# Nanobody mutations against ribonuclease H

The target was ribonuclease H from Panagrolaimus sp. JU765.

Target sequence: MPIFRNRRGRLVGTVWTDGCCYRNGSGNPKAGYGTYWGDEHYLNSYGPLPSSNATNNRAELYAVYYAINQAIDEGVKYLRIRTDSAYVKNIFTDWIYYWENNGWKNARGHPVKNQRLIKEIMELIDEHIDVDFIHILRDSEKENSEADTLAKMGAKQY

Starting nanobody, numbered sequentially rather than by an antibody scheme: QVQLQESGGGLVQAGGSLRLSCKASGITVSDYVMTWYRQAPGKERELVALILRSGTTLTVDSVKGRFTISRDNVQNTVYLEMNNLKPEDTAVYYCNAWDPDTNTDYWGQGTQVTVSS

Here is the predicted structure of the unmutated complex.
């Protein structure tokens, strides 16, 4: 049951997200996102990243962004996002609180990478939807393997 | 030696139906992401439908509700059931087997589908 109404009448959802990038760090990276909502679910999605400067980390973030927008469009009020990305988990459970208080600078004093996309995700969460990020081990759940395959399909596109 | 052999193409009037088959040898279809692509003259090859190793299917919006991909593991064959065909569906249809773990592709030779108005 990827989307259902809980005992308090709230519409809740669970999604597996993944991003990938081959030729990461090169002059011509190819990145993709995947969202997996369950077997034969109409929300299962994949696609390329819209930017030519894509990275693995940006693809992971974009998959989260895409899934949150899908959930909002469905009227979901509580979304559980399961990801194998420590980067995503650390951002939204820890690093964001420091960045909000230090002007969005990393430890070396440079602007945090992907700052605009991270802020867009925060705004969606602040205004529309409660999100719980669950960090899972790679290949520990079959659904994550499906999201990984979808992300790779997105990166494969020309 | 891996071989993918498409069949079932032909000439059909608009509104008609065709069933394409892709028979595989040298691989087991359930171990691969199996995909139907199509290529119209002067256009880039485009994905039409896929079936994941789990059996989950995806179809592109332009053919959703009209085309259905399926897999028969006993016959080692993938099908594309095409209904309510339109002239814009005219293309060479290709079967593809893709192993996402090794990034290995195998392609069939293609089968022509021609939809007359």
């Amino acid at each position: 049951m990827p989307i259902f109404r809980n005992r308090r009448g709230r519409l809740v959802g669970t999604v597996w997200t993944d991003g990938c990038c081959y030729r990461n760090g090169s002059g011509n990276p190819k990145a993709g996102y995947g969202t997996y909502w369950g077997d034969e679910h109409y929300l299962n999605s994949y696609g390329p990243l819209p930017s030519s400067n894509a990275t693995n980390n940006r693809a992971e973030l974009y998959a989260v962004y895409y899934a949150i927008n899908q959930a909002i469009d469905e009227g979901v009020k509580y979304l559980r996002i399961r990801t194998d990305s420590a980067y995503v988990k650390n951002i939204f459970t820890d690093w964001i609180y420091y960045w909000e208080n230090n002007g969005w600078k990393n430890a070396r004093g440079h602007p945090v990478k992907n700052q605009r996309l991270i802020k867009e995700i925060m705004e969606l969460i602040d205004e529309h939807i409660d999100v719980d990020f669950i960090h899972i081990l790679r290949d520990s759940e079959k659904e994550n393997s499906e999201a990984d395959t979808l992300a790779k399909m997105g990166a494969k596109q020309y | 030696q891996v071989q993918l052999q498409e069949s079932g193409g032909g000439l059909v009037q608009a509104g008609g139906s065709l069933r394409l088959s892709c028979k595989a040898s040298g691989i087991t279809v359930s171990d691969y992401v199996m995909t139907w692509y199509r290529q119209a003259p002067g256009k880039e090859r485009e994905l039409v439908a896929l079936i994941l190793r789990s059996g989950t299917t995806l179809t592109v919006d332009s053919v959703k509700g009209r085309f259905t991909i399926s897999r028969d593991n006993v016959q080692n064959t993938v099908y594309l059931e095409m209904n309510n065909l339109k002239p814009e569906d005219t293309a060479v249809y290709y079967c593809n087997a893709w192993d996402p773990d090794t990034n290995t592709d195998y392609w069939g030779q293609g089968t022509q589908v021609t939809v007359s108005s």

All structures and binding outcomes here were computed, and none came from an assay.

Mutant 1. T56R/W98Y appeared highly detrimental to predicted binding. In the starting design, T56 in CDR2 hydrogen-bonded to target D39, and W98 in CDR3 lay against target K152, M153 and K156. The mutant could not be placed reliably, and the effects of its mutations could not be separated.

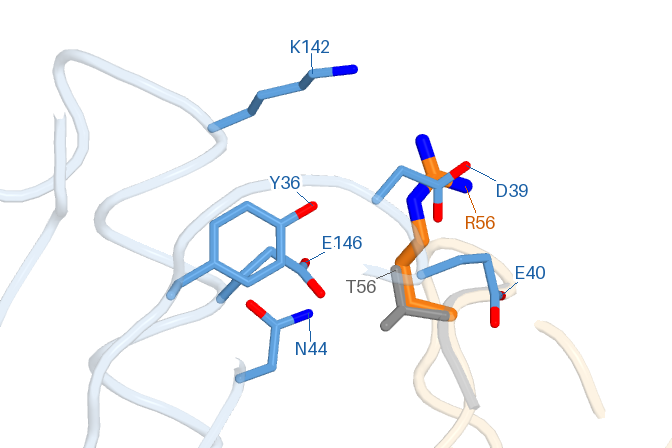
T56R overlaid on the earlier pose near target D39 and E40, with the old side chain gray, the new one orange and target residues blue. The close-ups each come from a single predicted structure, whose polar contacts are dashed; the text follows the consensus of the predictions, so the two can differ.

Mutant 2. Carrying D105S, the nanobody was predicted to bind far more weakly than the running best, still the starting design. D105 in CDR3 had formed a salt bridge with target K156. No dependable pose emerged with serine, plausibly because a neutral side chain could not maintain that charge pairing.

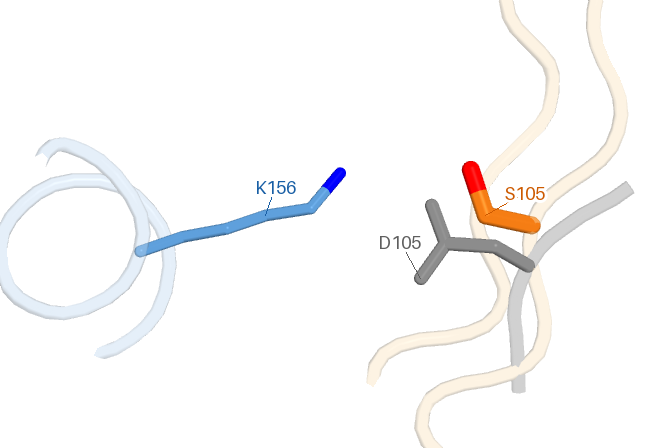
D105S beside target K156.

Mutant 3. S54R was expected to leave binding about unchanged and was not kept. In CDR2, serine's hydrogen bond to target E146 became a salt bridge, with arginine resting against target K142 and E146. Binder T56 also gained contact with target Y36, yet these additions brought no clear advantage.

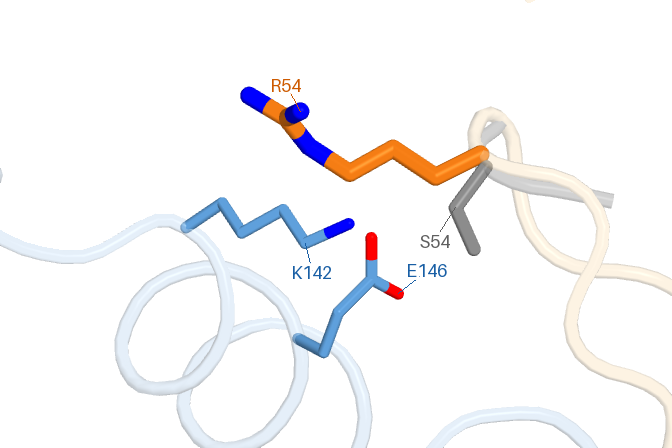
S54R with target K142 and E146.

Mutant 4. V33I appeared very harmful to computed binding. V33 in CDR1 had only grazed target T149 and M153, and the isoleucine variant had no reliable placement. There may have been no room for an extra carbon, though such light contacts did not explain so large a loss.

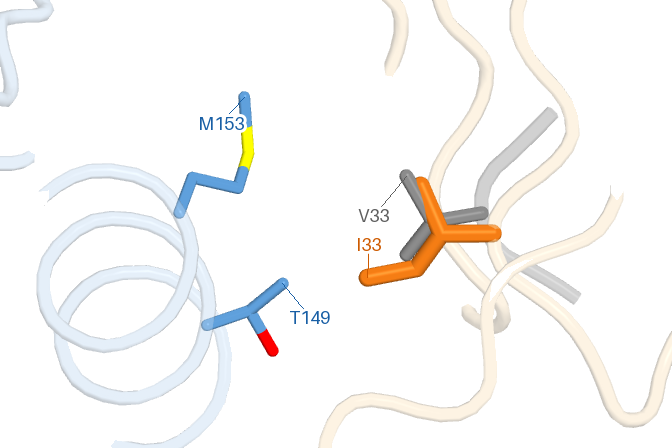
V33I near target T149 and M153.

Mutant 5. With T56I, the nanobody was modelled as a much weaker binder than the running best. Isoleucine kept threonine's branching but lacked the hydroxyl that had bonded to target D39. The pose became uncertain, perhaps because a hydrocarbon suited this acidic loop poorly.

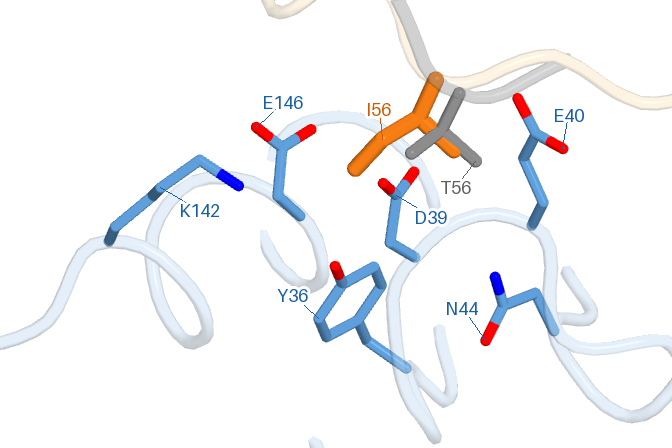
T56I near target Y36, D39 and E40.

Mutant 6. The prediction was that T56H greatly weakened binding. Histidine can form hydrogen bonds, but no trustworthy pose showed it replacing threonine's bond to target D39. Together with isoleucine, it suggested that this position needed a side chain both small and polar.

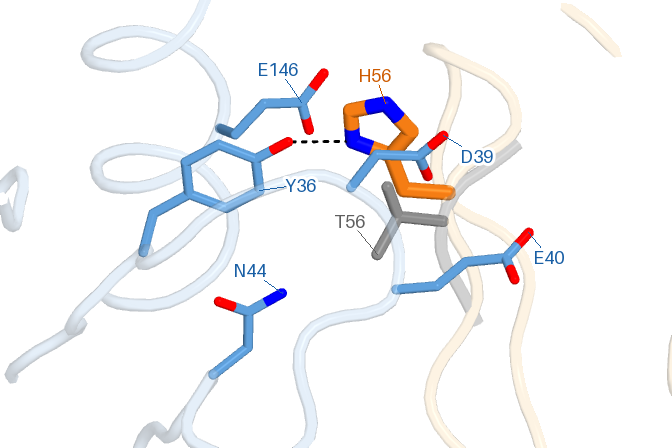
T56H near target D39, E40 and N44.

Mutant 7. T57H appeared inconsequential for predicted binding and was set aside. Like threonine, histidine at this CDR2 position hydrogen-bonded to target E40 through both backbone and side chain. It also leaned against that glutamate, without evident benefit.

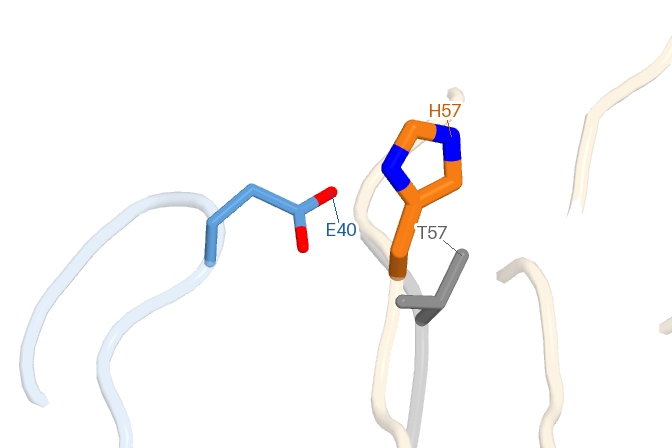
T57H beside target E40.

Mutant 8. Carrying T57R/D105E, the nanobody was predicted to bind more strongly, and it became the running best. R57 retained the backbone hydrogen bond to target E40 and replaced threonine's side-chain bond with packing and a salt bridge. E105 preserved the salt bridge to target K156, while binder L58 gained contact with target L150. Both new side chains complemented their partners' charges, but this mutant did not show which helped.

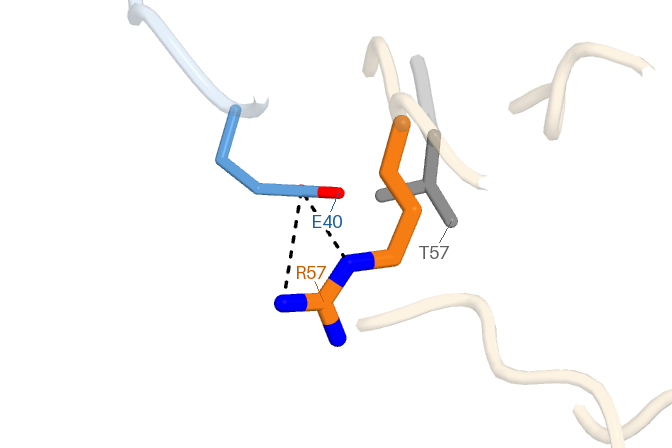
T57R beside target E40.

Mutant 9. W98Y was expected to weaken binding relative to the new running best. Tryptophan had covered target K152, M153 and K156, whereas tyrosine gave no convincing pose. The broader indole probably made a better fit to the methionine and the hydrocarbon stems of the lysines on this helix.

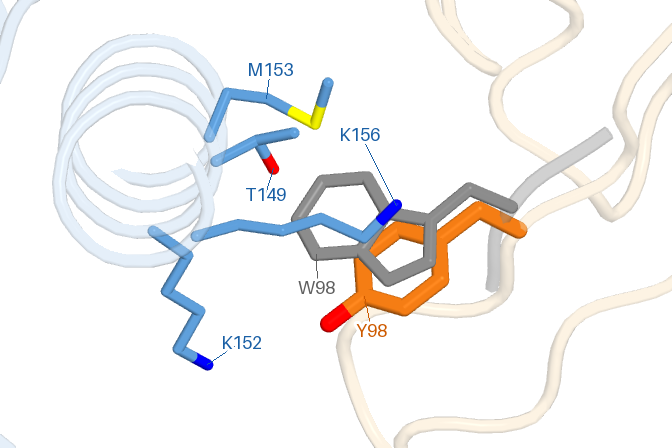
W98Y with target K152, M153 and K156.

Mutant 10. S54D appeared detrimental to modelled binding. Serine had hydrogen-bonded to target E146, and with aspartate the complex could not be placed with confidence. Repulsion between the carboxylates was a likely cause, consistent with the earlier tolerance of arginine here.

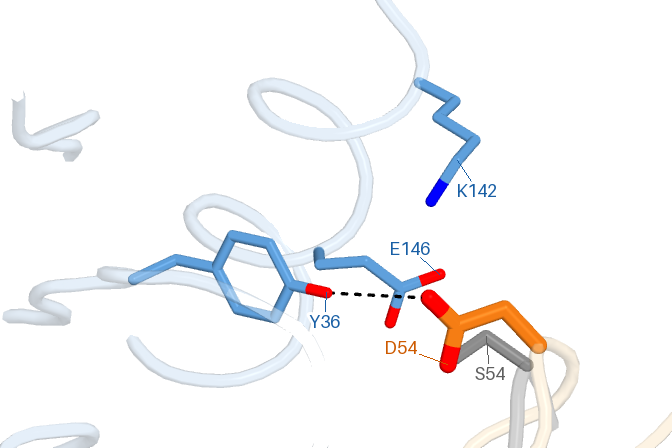
S54D near target Y36, K142 and E146.

Mutant 11. With R57T/D99N, predicted binding was much like that of the running best, which was retained. T57 gave up the salt bridge to target E40 but held it through backbone and side-chain hydrogen bonds. Neither aspartate nor asparagine at binder position 99 made steady contact with the target. The salt bridge thus seemed dispensable, at least alongside D99N.

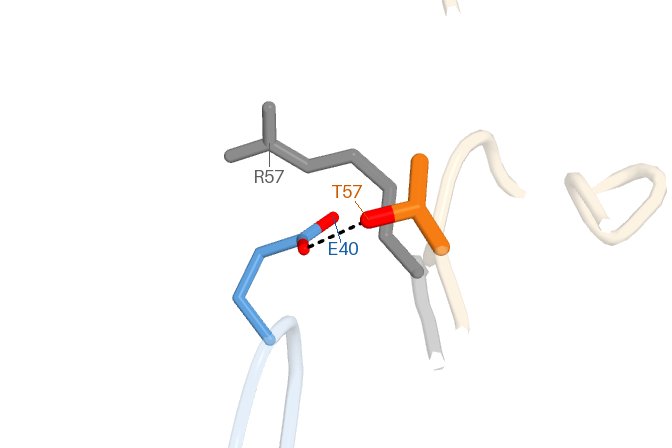
R57T beside target E40.

Mutant 12. The prediction was that L58M greatly strengthened binding, and the mutation was carried forward. Methionine at this CDR2 position touched the same target residues as leucine: N44, Y46 and L150. Its longer, flexible side chain may have fitted that surface more closely, but the contacts alone did not explain the gain.

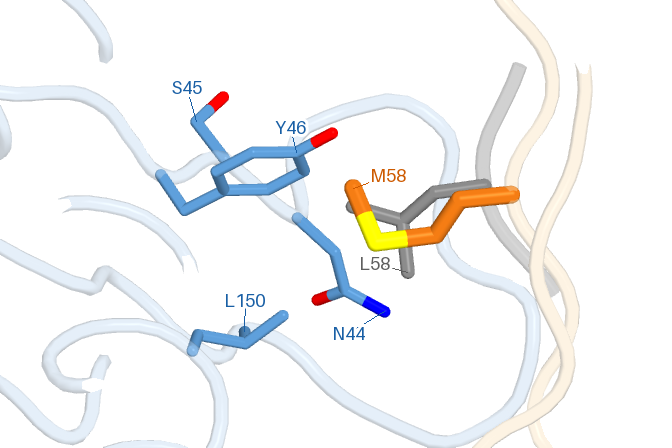
L58M with target N44, Y46 and L150.

Mutant 13. L52Y appeared severely detrimental to predicted binding. L52 in CDR2 had lightly brushed target E146, T149 and L150, while tyrosine pressed against E146. Binder T56 switched its hydrogen bond from target D39 to E146 while resting against D39, and binder R57 gained a backbone bond to D39. Binder L50 lost contact with target Y46, and binder R53 lost its hydrogen bond to target T149. The bulky ring probably displaced the loop.

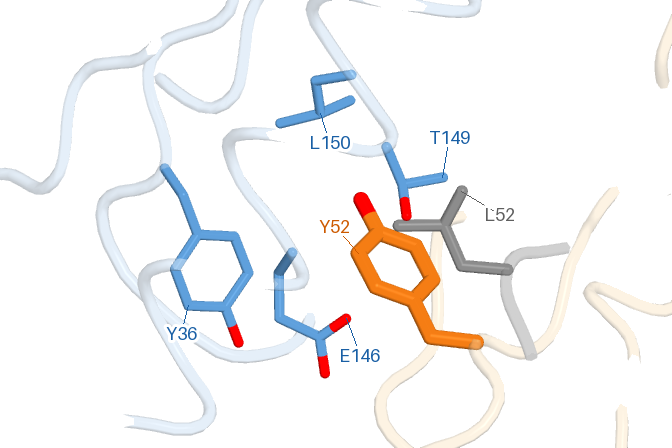
L52Y among target E146, T149 and L150.

Mutant 14. Carrying L52S/R57S, the nanobody was computed to bind far more weakly than the running best. No credible pose remained. Serine offered neither leucine's hydrophobic bulk near target T149 and L150 nor arginine's charge opposite target E40. Position 57 had tolerated other residues, which cast suspicion on L52S, but neither serine was tested alone.

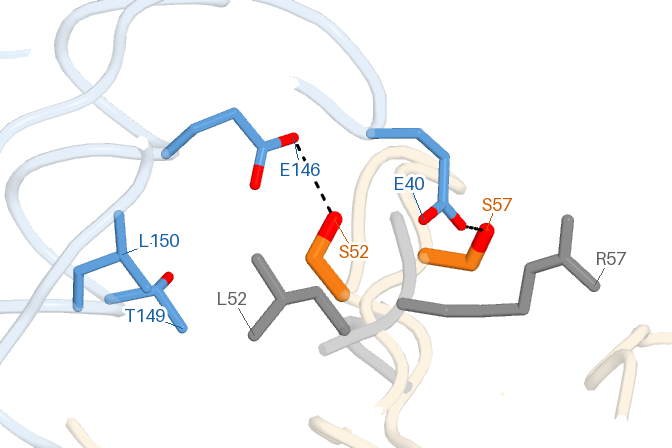
L52S/R57S with target E40, E146, T149 and L150.

Mutant 15. L50F was expected to strengthen binding and joined the running best. Phenylalanine in CDR2 kept leucine's contacts with target Y46 and M153 and also reached target L150, probably filling this hydrophobic patch better. Binder L47 settled against target M153, and binder L52 against target T149. Target K152 gained a backbone hydrogen bond with binder P100 and lost a salt bridge with binder D101.

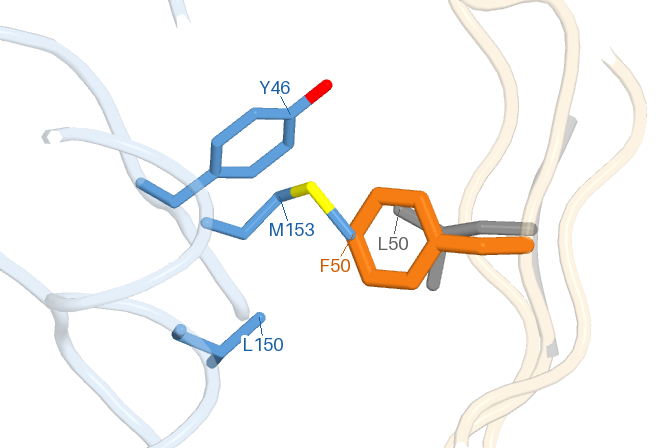
L50F with target Y46, L150 and M153.

Mutant 16. T56H/W98R appeared highly damaging to computed binding. T56 had hydrogen-bonded to target D39 and the backbone of E40, W98 had lain along target K152, M153 and K156, and the mutant had no secure placement. Arginine may have been repelled by the lysines, but T56H alone had already caused a large loss in the starting design.

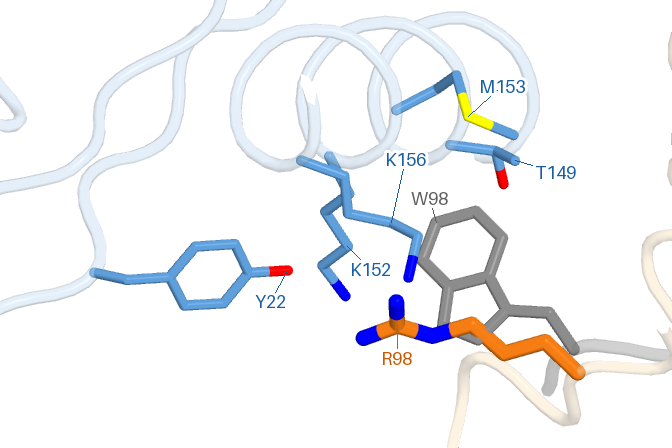
W98R overlaid on the earlier pose near target K152, M153 and K156.

Mutant 17. With G55H, the nanobody was predicted to bind much like the running best, and the mutation was not kept. Histidine, like glycine, only skimmed target D39 and E40 from CDR2. Binder L52 lost its packing against target L150, and binder R53 its hydrogen bond to target T149, at no apparent cost.

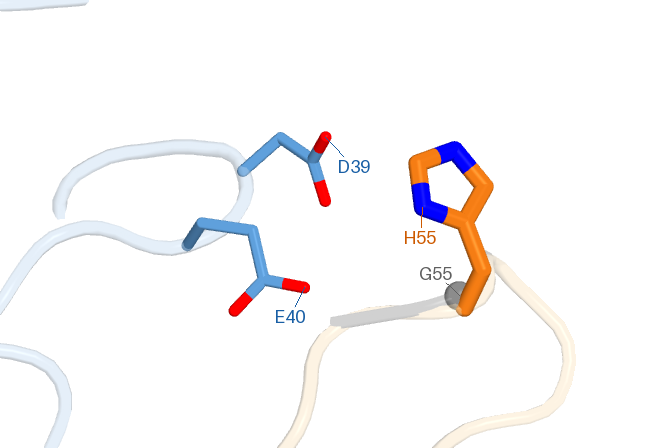
G55H near target D39 and E40.

Mutant 18. The prediction was that R57T left binding essentially unchanged, so R57 stayed. Threonine exchanged the packing and salt bridge with target E40 for a side-chain hydrogen bond. The backbone bond persisted, as it had with histidine, and may have mattered more than the charge.

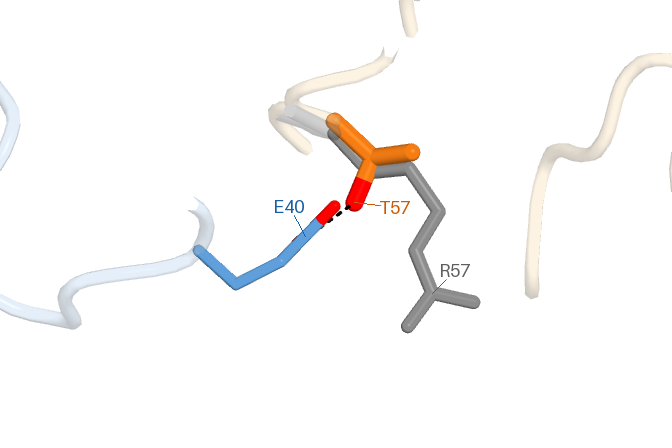
R57T beside target E40.

The overall best was mutant 15, which carried L50F/T57R/L58M/D105E. It had a confidently modelled interface and was predicted to bind far better than the starting design.

Final sequence: QVQLQESGGGLVQAGGSLRLSCKASGITVSDYVMTWYRQAPGKERELVAFILRSGTRMTVDSVKGRFTISRDNVQNTVYLEMNNLKPEDTAVYYCNAWDPDTNTEYWGQGTQVTVSS

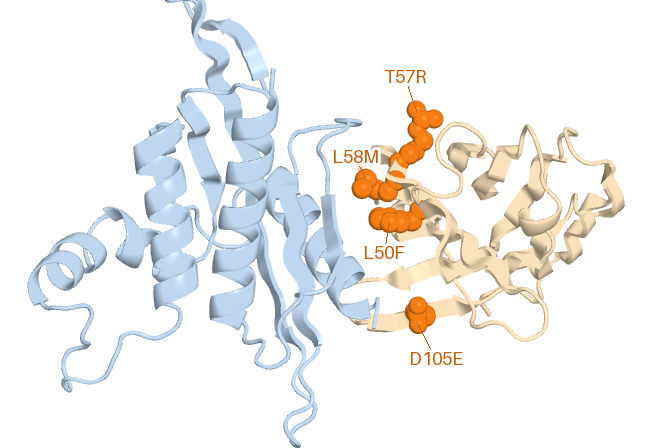
The final complex, with the target pale blue, the binder pale orange and the side chains changed by L50F/T57R/L58M/D105E as orange spheres.

The predictions favored well-fitted hydrophobic side chains over target Y46, L150 and M153. Methionine at binder position 58 gave the largest gain, phenylalanine at 50 added to it, and tryptophan at 98 was preferred along target K152, M153 and K156.

Around that patch, they favored binder threonine 56 facing target D39, serine or arginine at 54 facing target E146, and an acidic residue at 105 facing target K156. Binder position 57 accepted threonine, histidine or arginine, each with a backbone hydrogen bond to target E40.

The binder changes to avoid, by these predictions, were isoleucine at 33, tyrosine at 52 or 98, aspartate at 54, isoleucine or histidine at 56, and serine at 105. L52S/R57S and T56H/W98R were also disfavored as pairs.